Mutating a minibinder against the UPF0301 protein SU32_09705

The target was SU32_09705, a UPF0301 protein from Hyphomicrobiales. Its sequence, which may cover only one domain, was: MSIYGVDTLVNDKDVESGQFEGKFLLAMPTLETSLFDRSIIYICAHSHDGAMGFQVNKSSDMTIKELIGKTDIAQDTRFVAKNSAAVSNFVRNGGPVDEHRGFVLHSGDYHSDTTIPISENVYLTSNIEILRSIMNGTGPSRVVVSLGYAGWGPGQLEQEVADNAWLTLDADPEVIFDQRHEGKYERMLVAMGITPAHFIAEAGSA

The binder was a helical miniprotein of 74 residues, starting as: SREEELIRLFARLEREGKKLDFPDFKKFAIKKFREFPDDLDEFVEKAEKIDDPEEYYELLRREALRLFLKSLRR

The predicted pose of the binder on its target:
Amino acid sequence: MSIYGVDTLVNDKDVESGQFEGKFLLAMPTLETSLFDRSIIYICAHSHDGAMGFQVNKSSDMTIKELIGKTDIAQDTRFVAKNSAAVSNFVRNGGPVDEHRGFVLHSGDYHSDTTIPISENVYLTSNIEILRSIMNGTGPSRVVVSLGYAGWGPGQLEQEVADNAWLTLDADPEVIFDQRHEGKYERMLVAMGITPAHFIAEAGSA
Amino acid sequence: SREEELIRLFARLEREGKKLDFPDFKKFAIKKFREFPDDLDEFVEKAEKIDDPEEYYELLRREALRLFLKSLRR
């Protein structure tokens, strides 16, 4: 019903922990001069202790194959015989925190000892073994390999949403796994029927 | 790390839960959680009270994500 204002007056309990998990945050125009200008962030974890997520529309200049070459996996010749097409995809810039740390969002046809379900069709694995599986063709059918992440401290994401820095919406896994990172922000706004004039009007008081 | 050990527990439970009817899975999971009382005692209190399977699985998923987030902060 109401998108803003009314629901923020409801007395919130422990149920609101995790409120943004599995959702997208779209950077509102007020973030134009920030690191998150025109970012789409997929929120993987949210609690009273903070939140974390990954930019899904920002790319690095490194392929997954090149990333693997920088790890101990490159020394293991037992798997050289197979290179999946996925290793040619670019590694995403997940965000500014721990820019050397790798994370993989993927489909549910792969599980490891550290795989965590985020939502029905999106899983998170950070164990290096998934890169070995991707390299040898036994990995998940859909992957996004990300370096770094976006992080929020206690209460910070909630405050930023209340300050209209982010539009929140349900995440479509097809947007996450769409390899066309350029233009994704605009395609998402158009698909949702959201106009830039509406965003500009909401941002004008900042 | 302890968070990594706990994340592995939750990942195993997610895989094993597909093999069991919900009442049996819940009993199995609670038994495993109690092997880590210093870390999961409060979580177990919540989990024991949930009888709806979807709500229970969602609780487990959220806890795994909370532990993952905690592991990122050292």

The site on the target combined strands bearing hydrophobic side chains (M52, F103, I116 and L124) with more polar loops, one containing D49 and another running from H111 to T115. The binder's helix 4 lay against the strands, and its helix 1 met the H111 loop.

Each round added mutations to the parent, meaning the best design so far. All structures and changes in binding came from computation, not from experiment.

Round 1 tried E14K/R61A/A64G, and predicted binding was far weaker. In the parent, R61 on helix 4 formed a salt bridge with target E21, rested on P117 and hydrogen-bonded to the backbone of I118, whereas binder E14 and A64 only grazed the target. The variant could not be placed reliably. Losing the arginine's contacts was a plausible cause, but so were the charge reversal and a helix-loosening glycine.

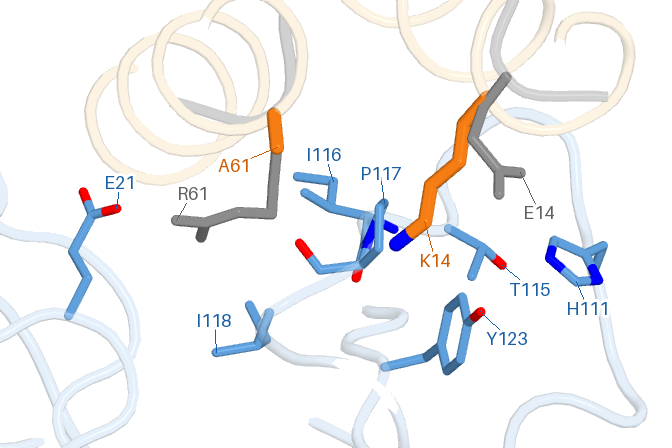
R61A and E14K laid onto the parent's pose, with old side chains gray, new ones orange and target residues, including E21, H111 and P117, blue. Here and below, any dashes link polar atoms that lie close in one sampled model; only those that persist from model to model count as bonds in the text.

Round 2, A11R/R61M, also made predicted binding much weaker. The small A11 on helix 1 had sat against target D113, where arginine may have been too bulky, and methionine could not supply R61's salt bridge. No dependable model of the complex emerged to support either explanation.

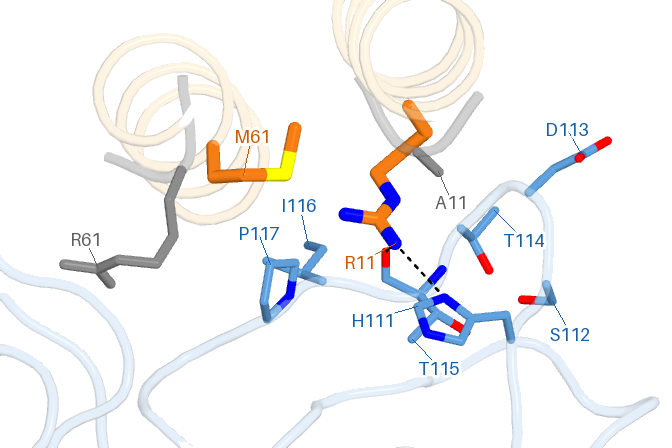
A11R and R61M beside target residues H111 through P117.

With A64L/L72I in round 3, predicted binding weakened. On helix 4, the larger L64 reached target I116 and P117, while I72 kept target M52 and Y149 but traded F103 for R101. Binder I7, A11 and L69 each lost a contact as well, suggesting that the new side-chain shapes disturbed the wider fit.

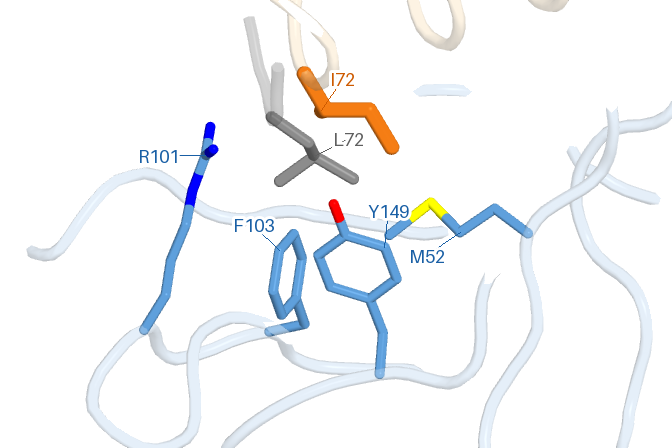
L72I among target M52, R101, F103 and Y149.

Round 4 combined R15K/R61I/R62H and gave weaker predicted binding. H62 gained hydrogen bonds to target S17 and E21, but K15 scarcely reached target H111, on which the arginine had rested. I61 stayed against target P117 without the former salt bridge or backbone hydrogen bond. The new polar contacts apparently did not make up for these losses.

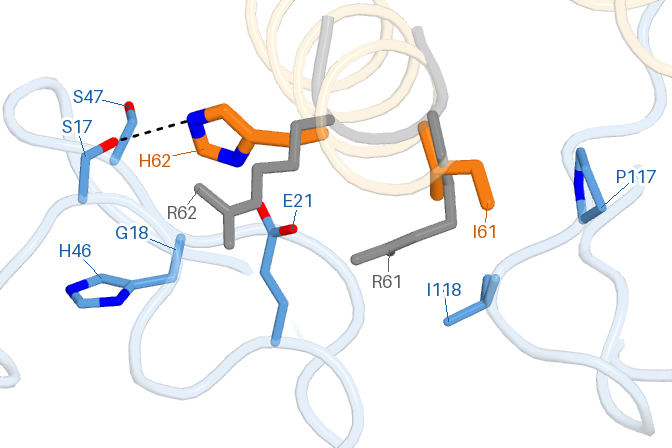
R62H and R61I near target S17, E21, S47, P117 and I118.

R15P/S71F/L72A followed in round 5, and predicted binding was weaker. F71 found target R101, but P15 gave up target H111, and the shortened A72 lost target F103 despite gaining a backbone hydrogen bond to Y149. Reduced hydrophobic packing could have been responsible, as could proline, which tends to disrupt helices.

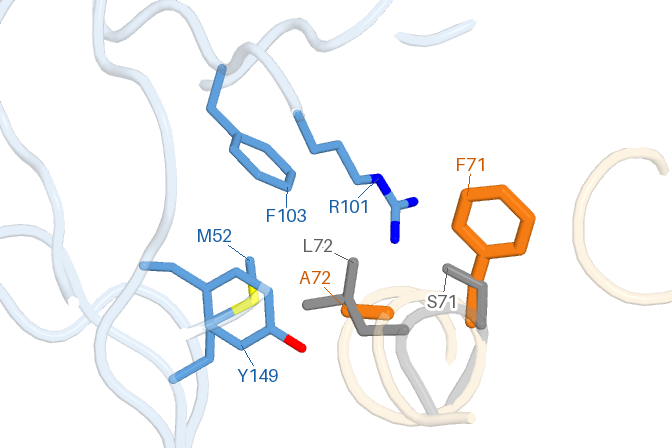
L72A and S71F with target M52, R101, F103 and Y149.

Round 6 tried A11S/E14D, and predicted binding was stronger. Where alanine had simply leaned on target D113, S11 hydrogen-bonded to the backbone of target S112 and T115 and touched T114. D14, though shorter than the glutamate, hydrogen-bonded to target H111 and met P117, and binder R15 also bonded to H111. Short polar side chains seemed to suit this loop, with its available hydrogen-bonding groups, although neither mutation was tested alone. This variant became the parent.

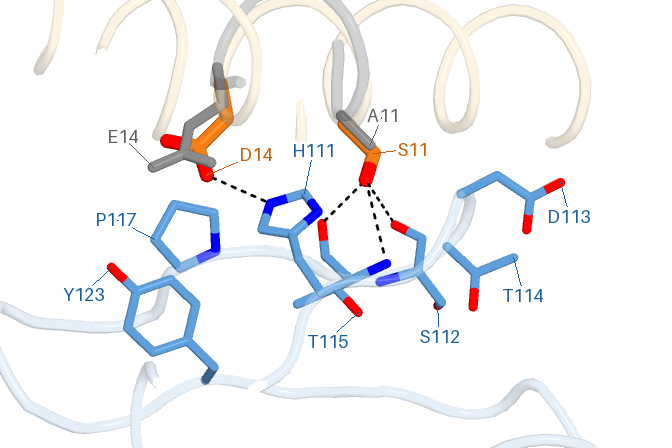
A11S and E14D beside target H111, S112, T114, T115 and P117.

In round 7, S11H/A64W/L69Q left predicted binding far weaker than the new parent's. H11 lost the serine's hydrogen bonds, the large W64 only brushed target T115 and P117, and Q69 bonded to the backbone of target A51 but left G50. The binder shifted, and its D14 lost the bond to target H111. Added bulk at positions 11 and 64 may have pushed it out of place.

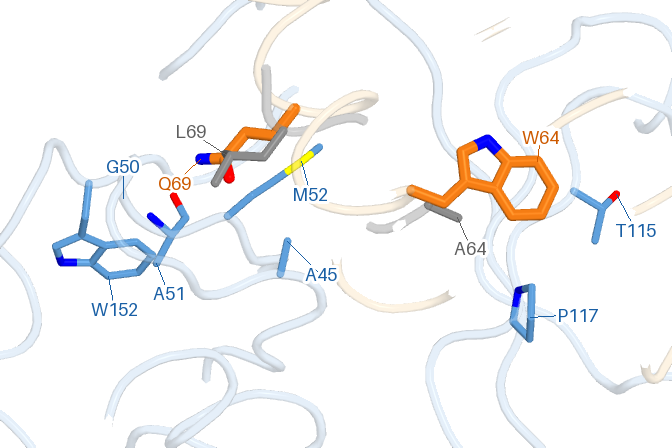
L69Q and A64W with target G50, A51, M52, T115 and P117.

Round 8 introduced R15K/F68Y/L69I, and predicted binding weakened sharply. Binder F68 had nestled among target M52, F103, I116 and L124. Tyrosine added a hydrogen bond to target S126 but lost M52, perhaps because its hydroxyl fitted poorly in this hydrophobic patch. The cause remained uncertain, since K15 also lost the bond to target H111 and I69 exchanged target G50 and A51 for A45.

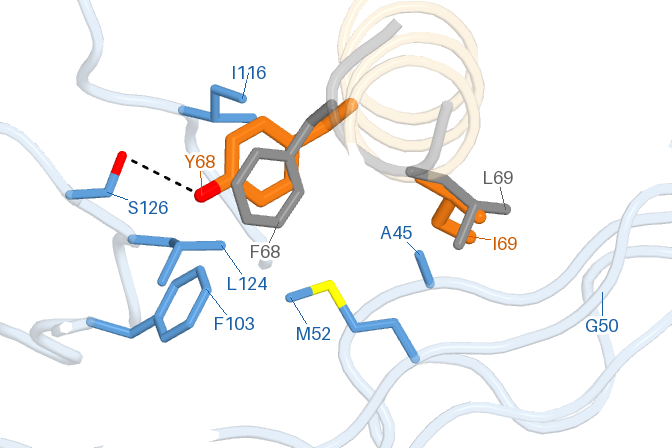
F68Y and L69I among target A45, M52, F103, I116, L124 and S126.

For S11N/D14V/K18T in round 9, predicted binding was weaker. N11 still bonded to the target backbone, now at D113 and T115, but V14 made no lasting contact, and binder R15 also let go of target H111. Binder position 18 had no stable contact in either form, so the loosened hold around target H111 was a likely contributor.

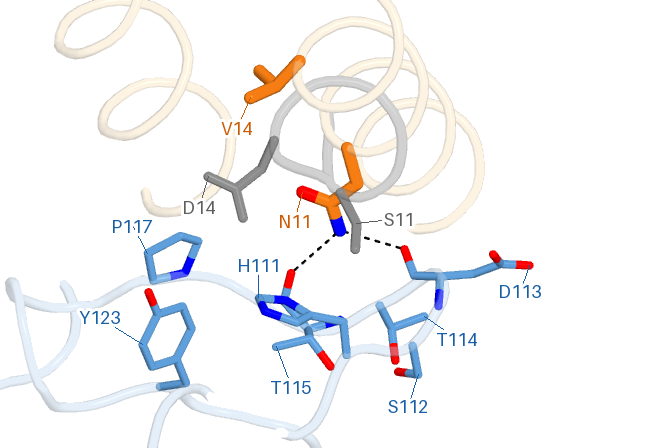
S11N and D14V near target H111, D113, T115 and P117.

Round 10, R8L/L72M/R73L, produced weaker predicted binding. L8 stayed against target D113, and M72 kept the leucine's partners while adding target R101 and a backbone hydrogen bond to Y149. However, L73 lacked the arginine's bond to the backbone of target D49, and binder R15 lost target H111. The extra packing may have been worth less than those polar contacts.

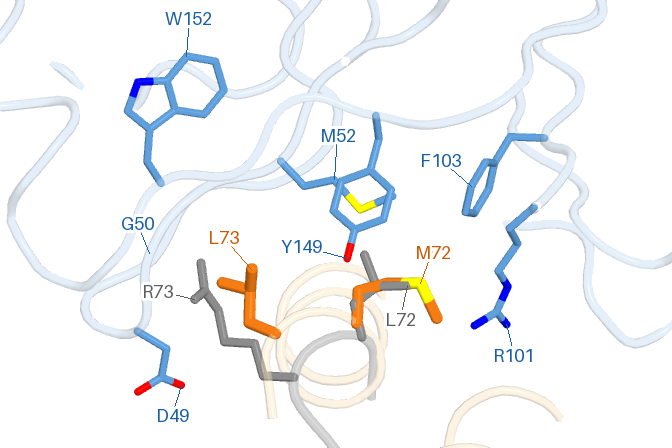
L72M and R73L with target D49, G50, M52, R101, F103 and Y149.

Round 11 paired D21G/L69F, and predicted binding came out weaker. F69 covered target G50, A51 and M52 just as leucine had, and binder position 21 lay in a loop with no persistent target contact. Small changes elsewhere went both ways, so the contacts did not explain the result.

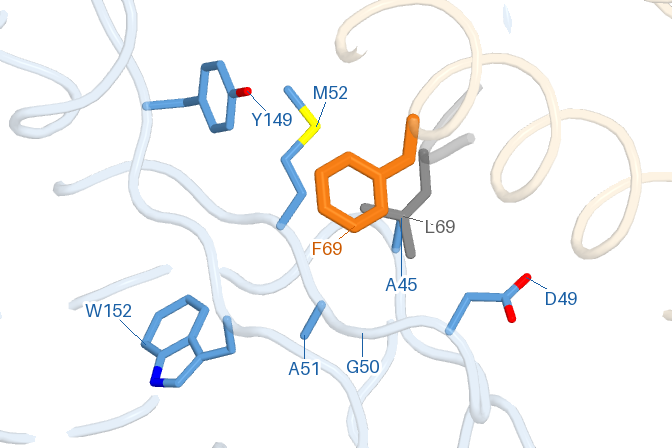
L69F beside target G50, A51 and M52.

S11H/L65Y, in round 12, gave much weaker predicted binding. The parent's S11 had bonded to the target loop's backbone, and its L65 had lain against target E21 and I116. The variant had no trustworthy binding arrangement, so crowding by either new ring could only be suspected.

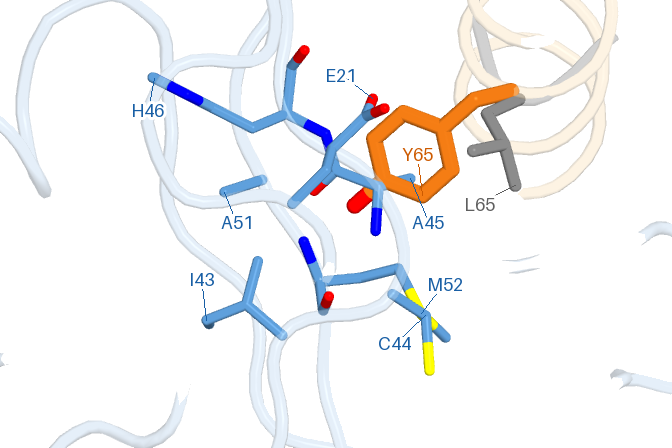
L65Y laid onto the parent's pose, near target E21, C44, A45 and M52.

With R62K/L65A/R73Q in round 13, predicted binding strengthened. A65 sat against target A45 instead of E21 and I116, and neighbouring binder A64 now packed against target I116. K62 bonded to the target backbone at G18 rather than S17, while Q73 preserved the bond to target D49's backbone. Smaller side chains may have let helix 4 settle better, outweighing losses on helix 1 such as R15's bond to target H111. The three mutations, never separated, were carried forward together.

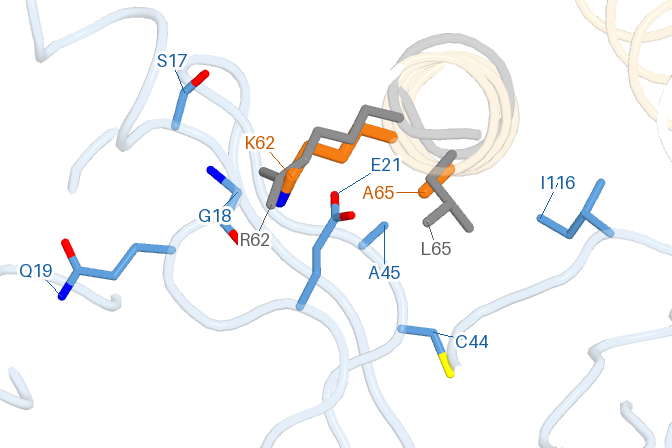
L65A and R62K with target S17, G18, E21, A45 and I116.

Round 14 tried I7V/D39E, and predicted binding was essentially unchanged. Valine skimmed target D113, T114 and I116 as isoleucine had, and position 39 on helix 3 stayed out of the interface. A salt bridge appeared between binder R66 and target D49 without evident benefit, and the parent was retained.

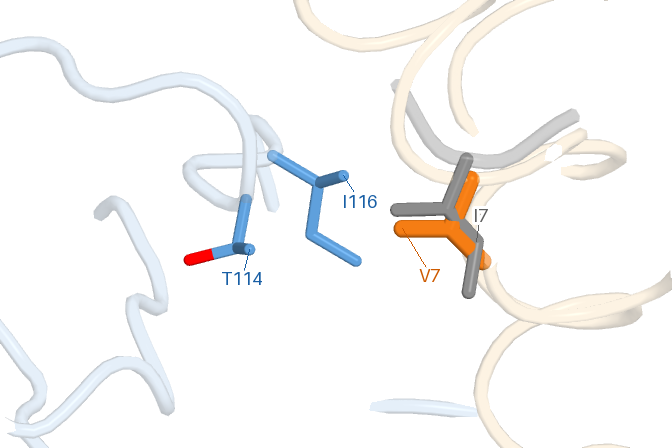
I7V near target T114 and I116.

In round 15, R8E/L72E made predicted binding weaker. E72 formed a salt bridge with target R101, but it lost Y149 and brought a negative charge close to target D98 and against hydrophobic M52 and F103. E8 still touched target D113, now placing one acid beside another. Repulsion and the cost of burying a charge probably exceeded the gain from the bridge.

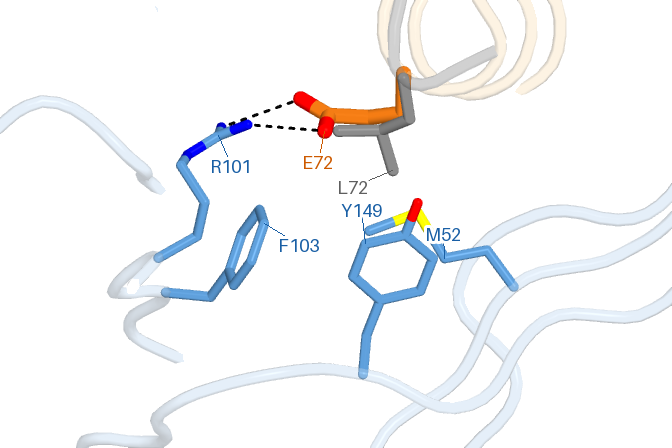
L72E among target M52, R101, F103 and Y149.

Round 16 brought E54K/A64G/L69M, with weaker predicted binding. M69 kept the leucine's contacts and added target A45, while binder position 54 remained uninvolved. G64, having no side chain, lost target I116. The binder moved, bringing its F22 and D24 against the target's H111 loop but breaking S11's hydrogen bonds there, which appeared to be a poor exchange.

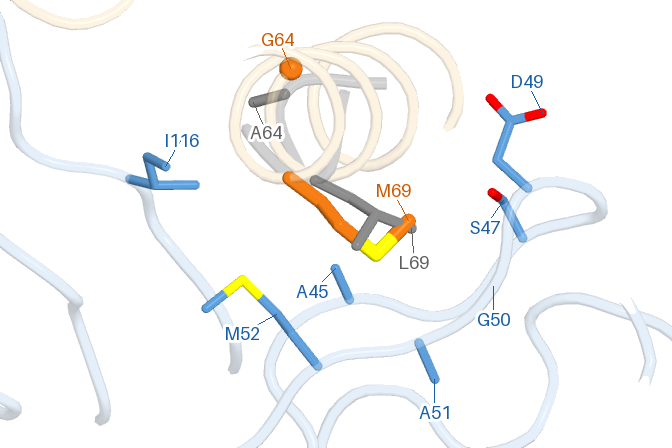
L69M and A64G with target A45, D49, G50, A51, M52 and I116.

After R8N/L72Y in round 17, predicted binding was weaker. The shorter N8 no longer held target D113, and Y72 kept target M52 and F103 but touched R101 in place of Y149. Either loss could have mattered.

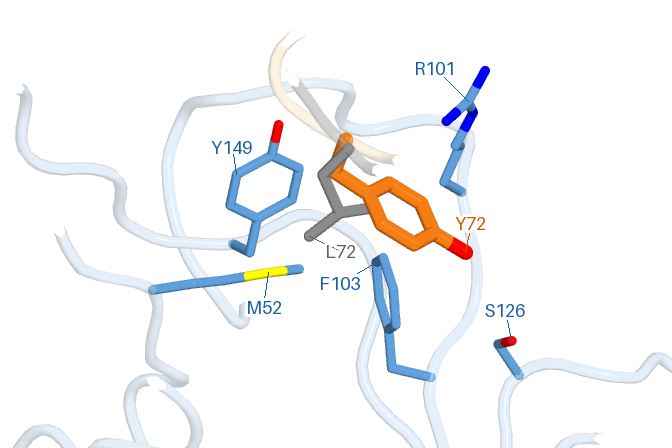
L72Y near target M52, R101, F103, S126 and Y149.

Round 18 tested L69Q/L72K, and predicted binding was far weaker. Both leucines had covered target M52, with L69 also lying along target D49 to A51 and L72 reaching target F103 and Y149. No convincing complex was obtained, plausibly because a polar and a charged side chain had replaced much of helix 4's hydrophobic face.

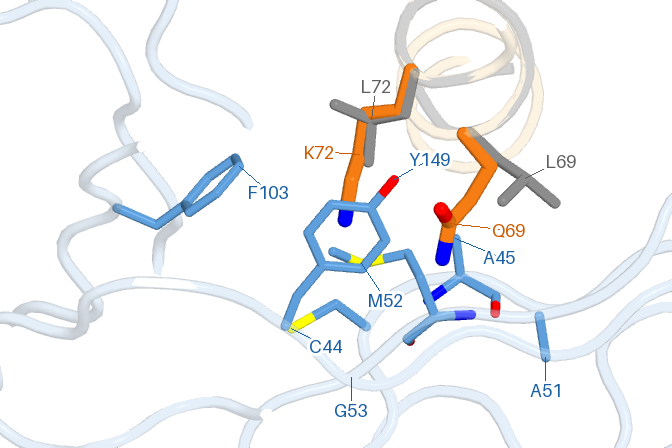
L69Q and L72K laid onto the parent's pose, beside target A51, M52, F103 and Y149.

The best design was therefore the one from round 13, carrying A11S/E14D/R62K/L65A/R73Q, and its predicted binding was far stronger than the starting design's. Its interface was modelled with confidence and included a salt bridge between binder K70 and target D49. Its sequence was: SREEELIRLFSRLDREGKKLDFPDFKKFAIKKFREFPDDLDEFVEKAEKIDDPEEYYELLRKEAARLFLKSLQR

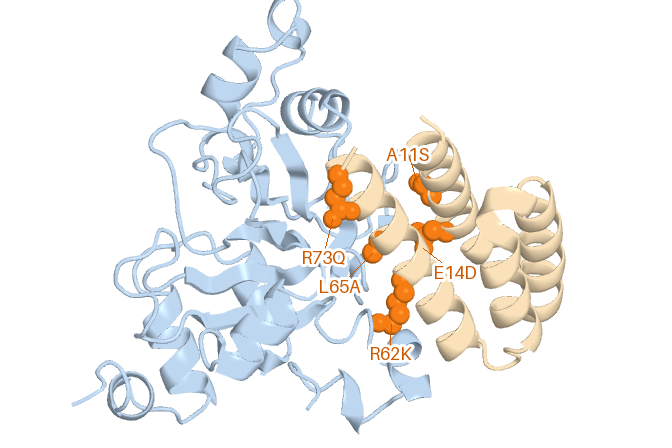
The whole final complex, with the target pale blue, the binder pale orange and the side chains that differ from the start as orange spheres.

Against this target, the predictions favored a hydrophobic face on helix 4: F68 among target M52, F103, I116 and L124, L69 over target D49 to M52, and L72 against target M52, F103 and Y149. Every variant that altered one of these three had weaker predicted binding, even with another hydrophobic residue, although other mutations always came along. Nearby, the favored pattern was alanine at binder positions 64 and 65, flanked by K62 and Q73 donating hydrogen bonds to the target backbone. Keeping binder R61 was also favored, though its starting salt bridge was absent from the final model.

On helix 1, the predictions favored the short polar pair S11 and D14 beside target H111 to P117, with R8 and R15 retained. Judging from mutations made in combination, the things to avoid on the binder were bulky residues at positions 11, 64 and 65, glycine or proline in the contacting helices, and polar or charged replacements for F68, L69 and L72.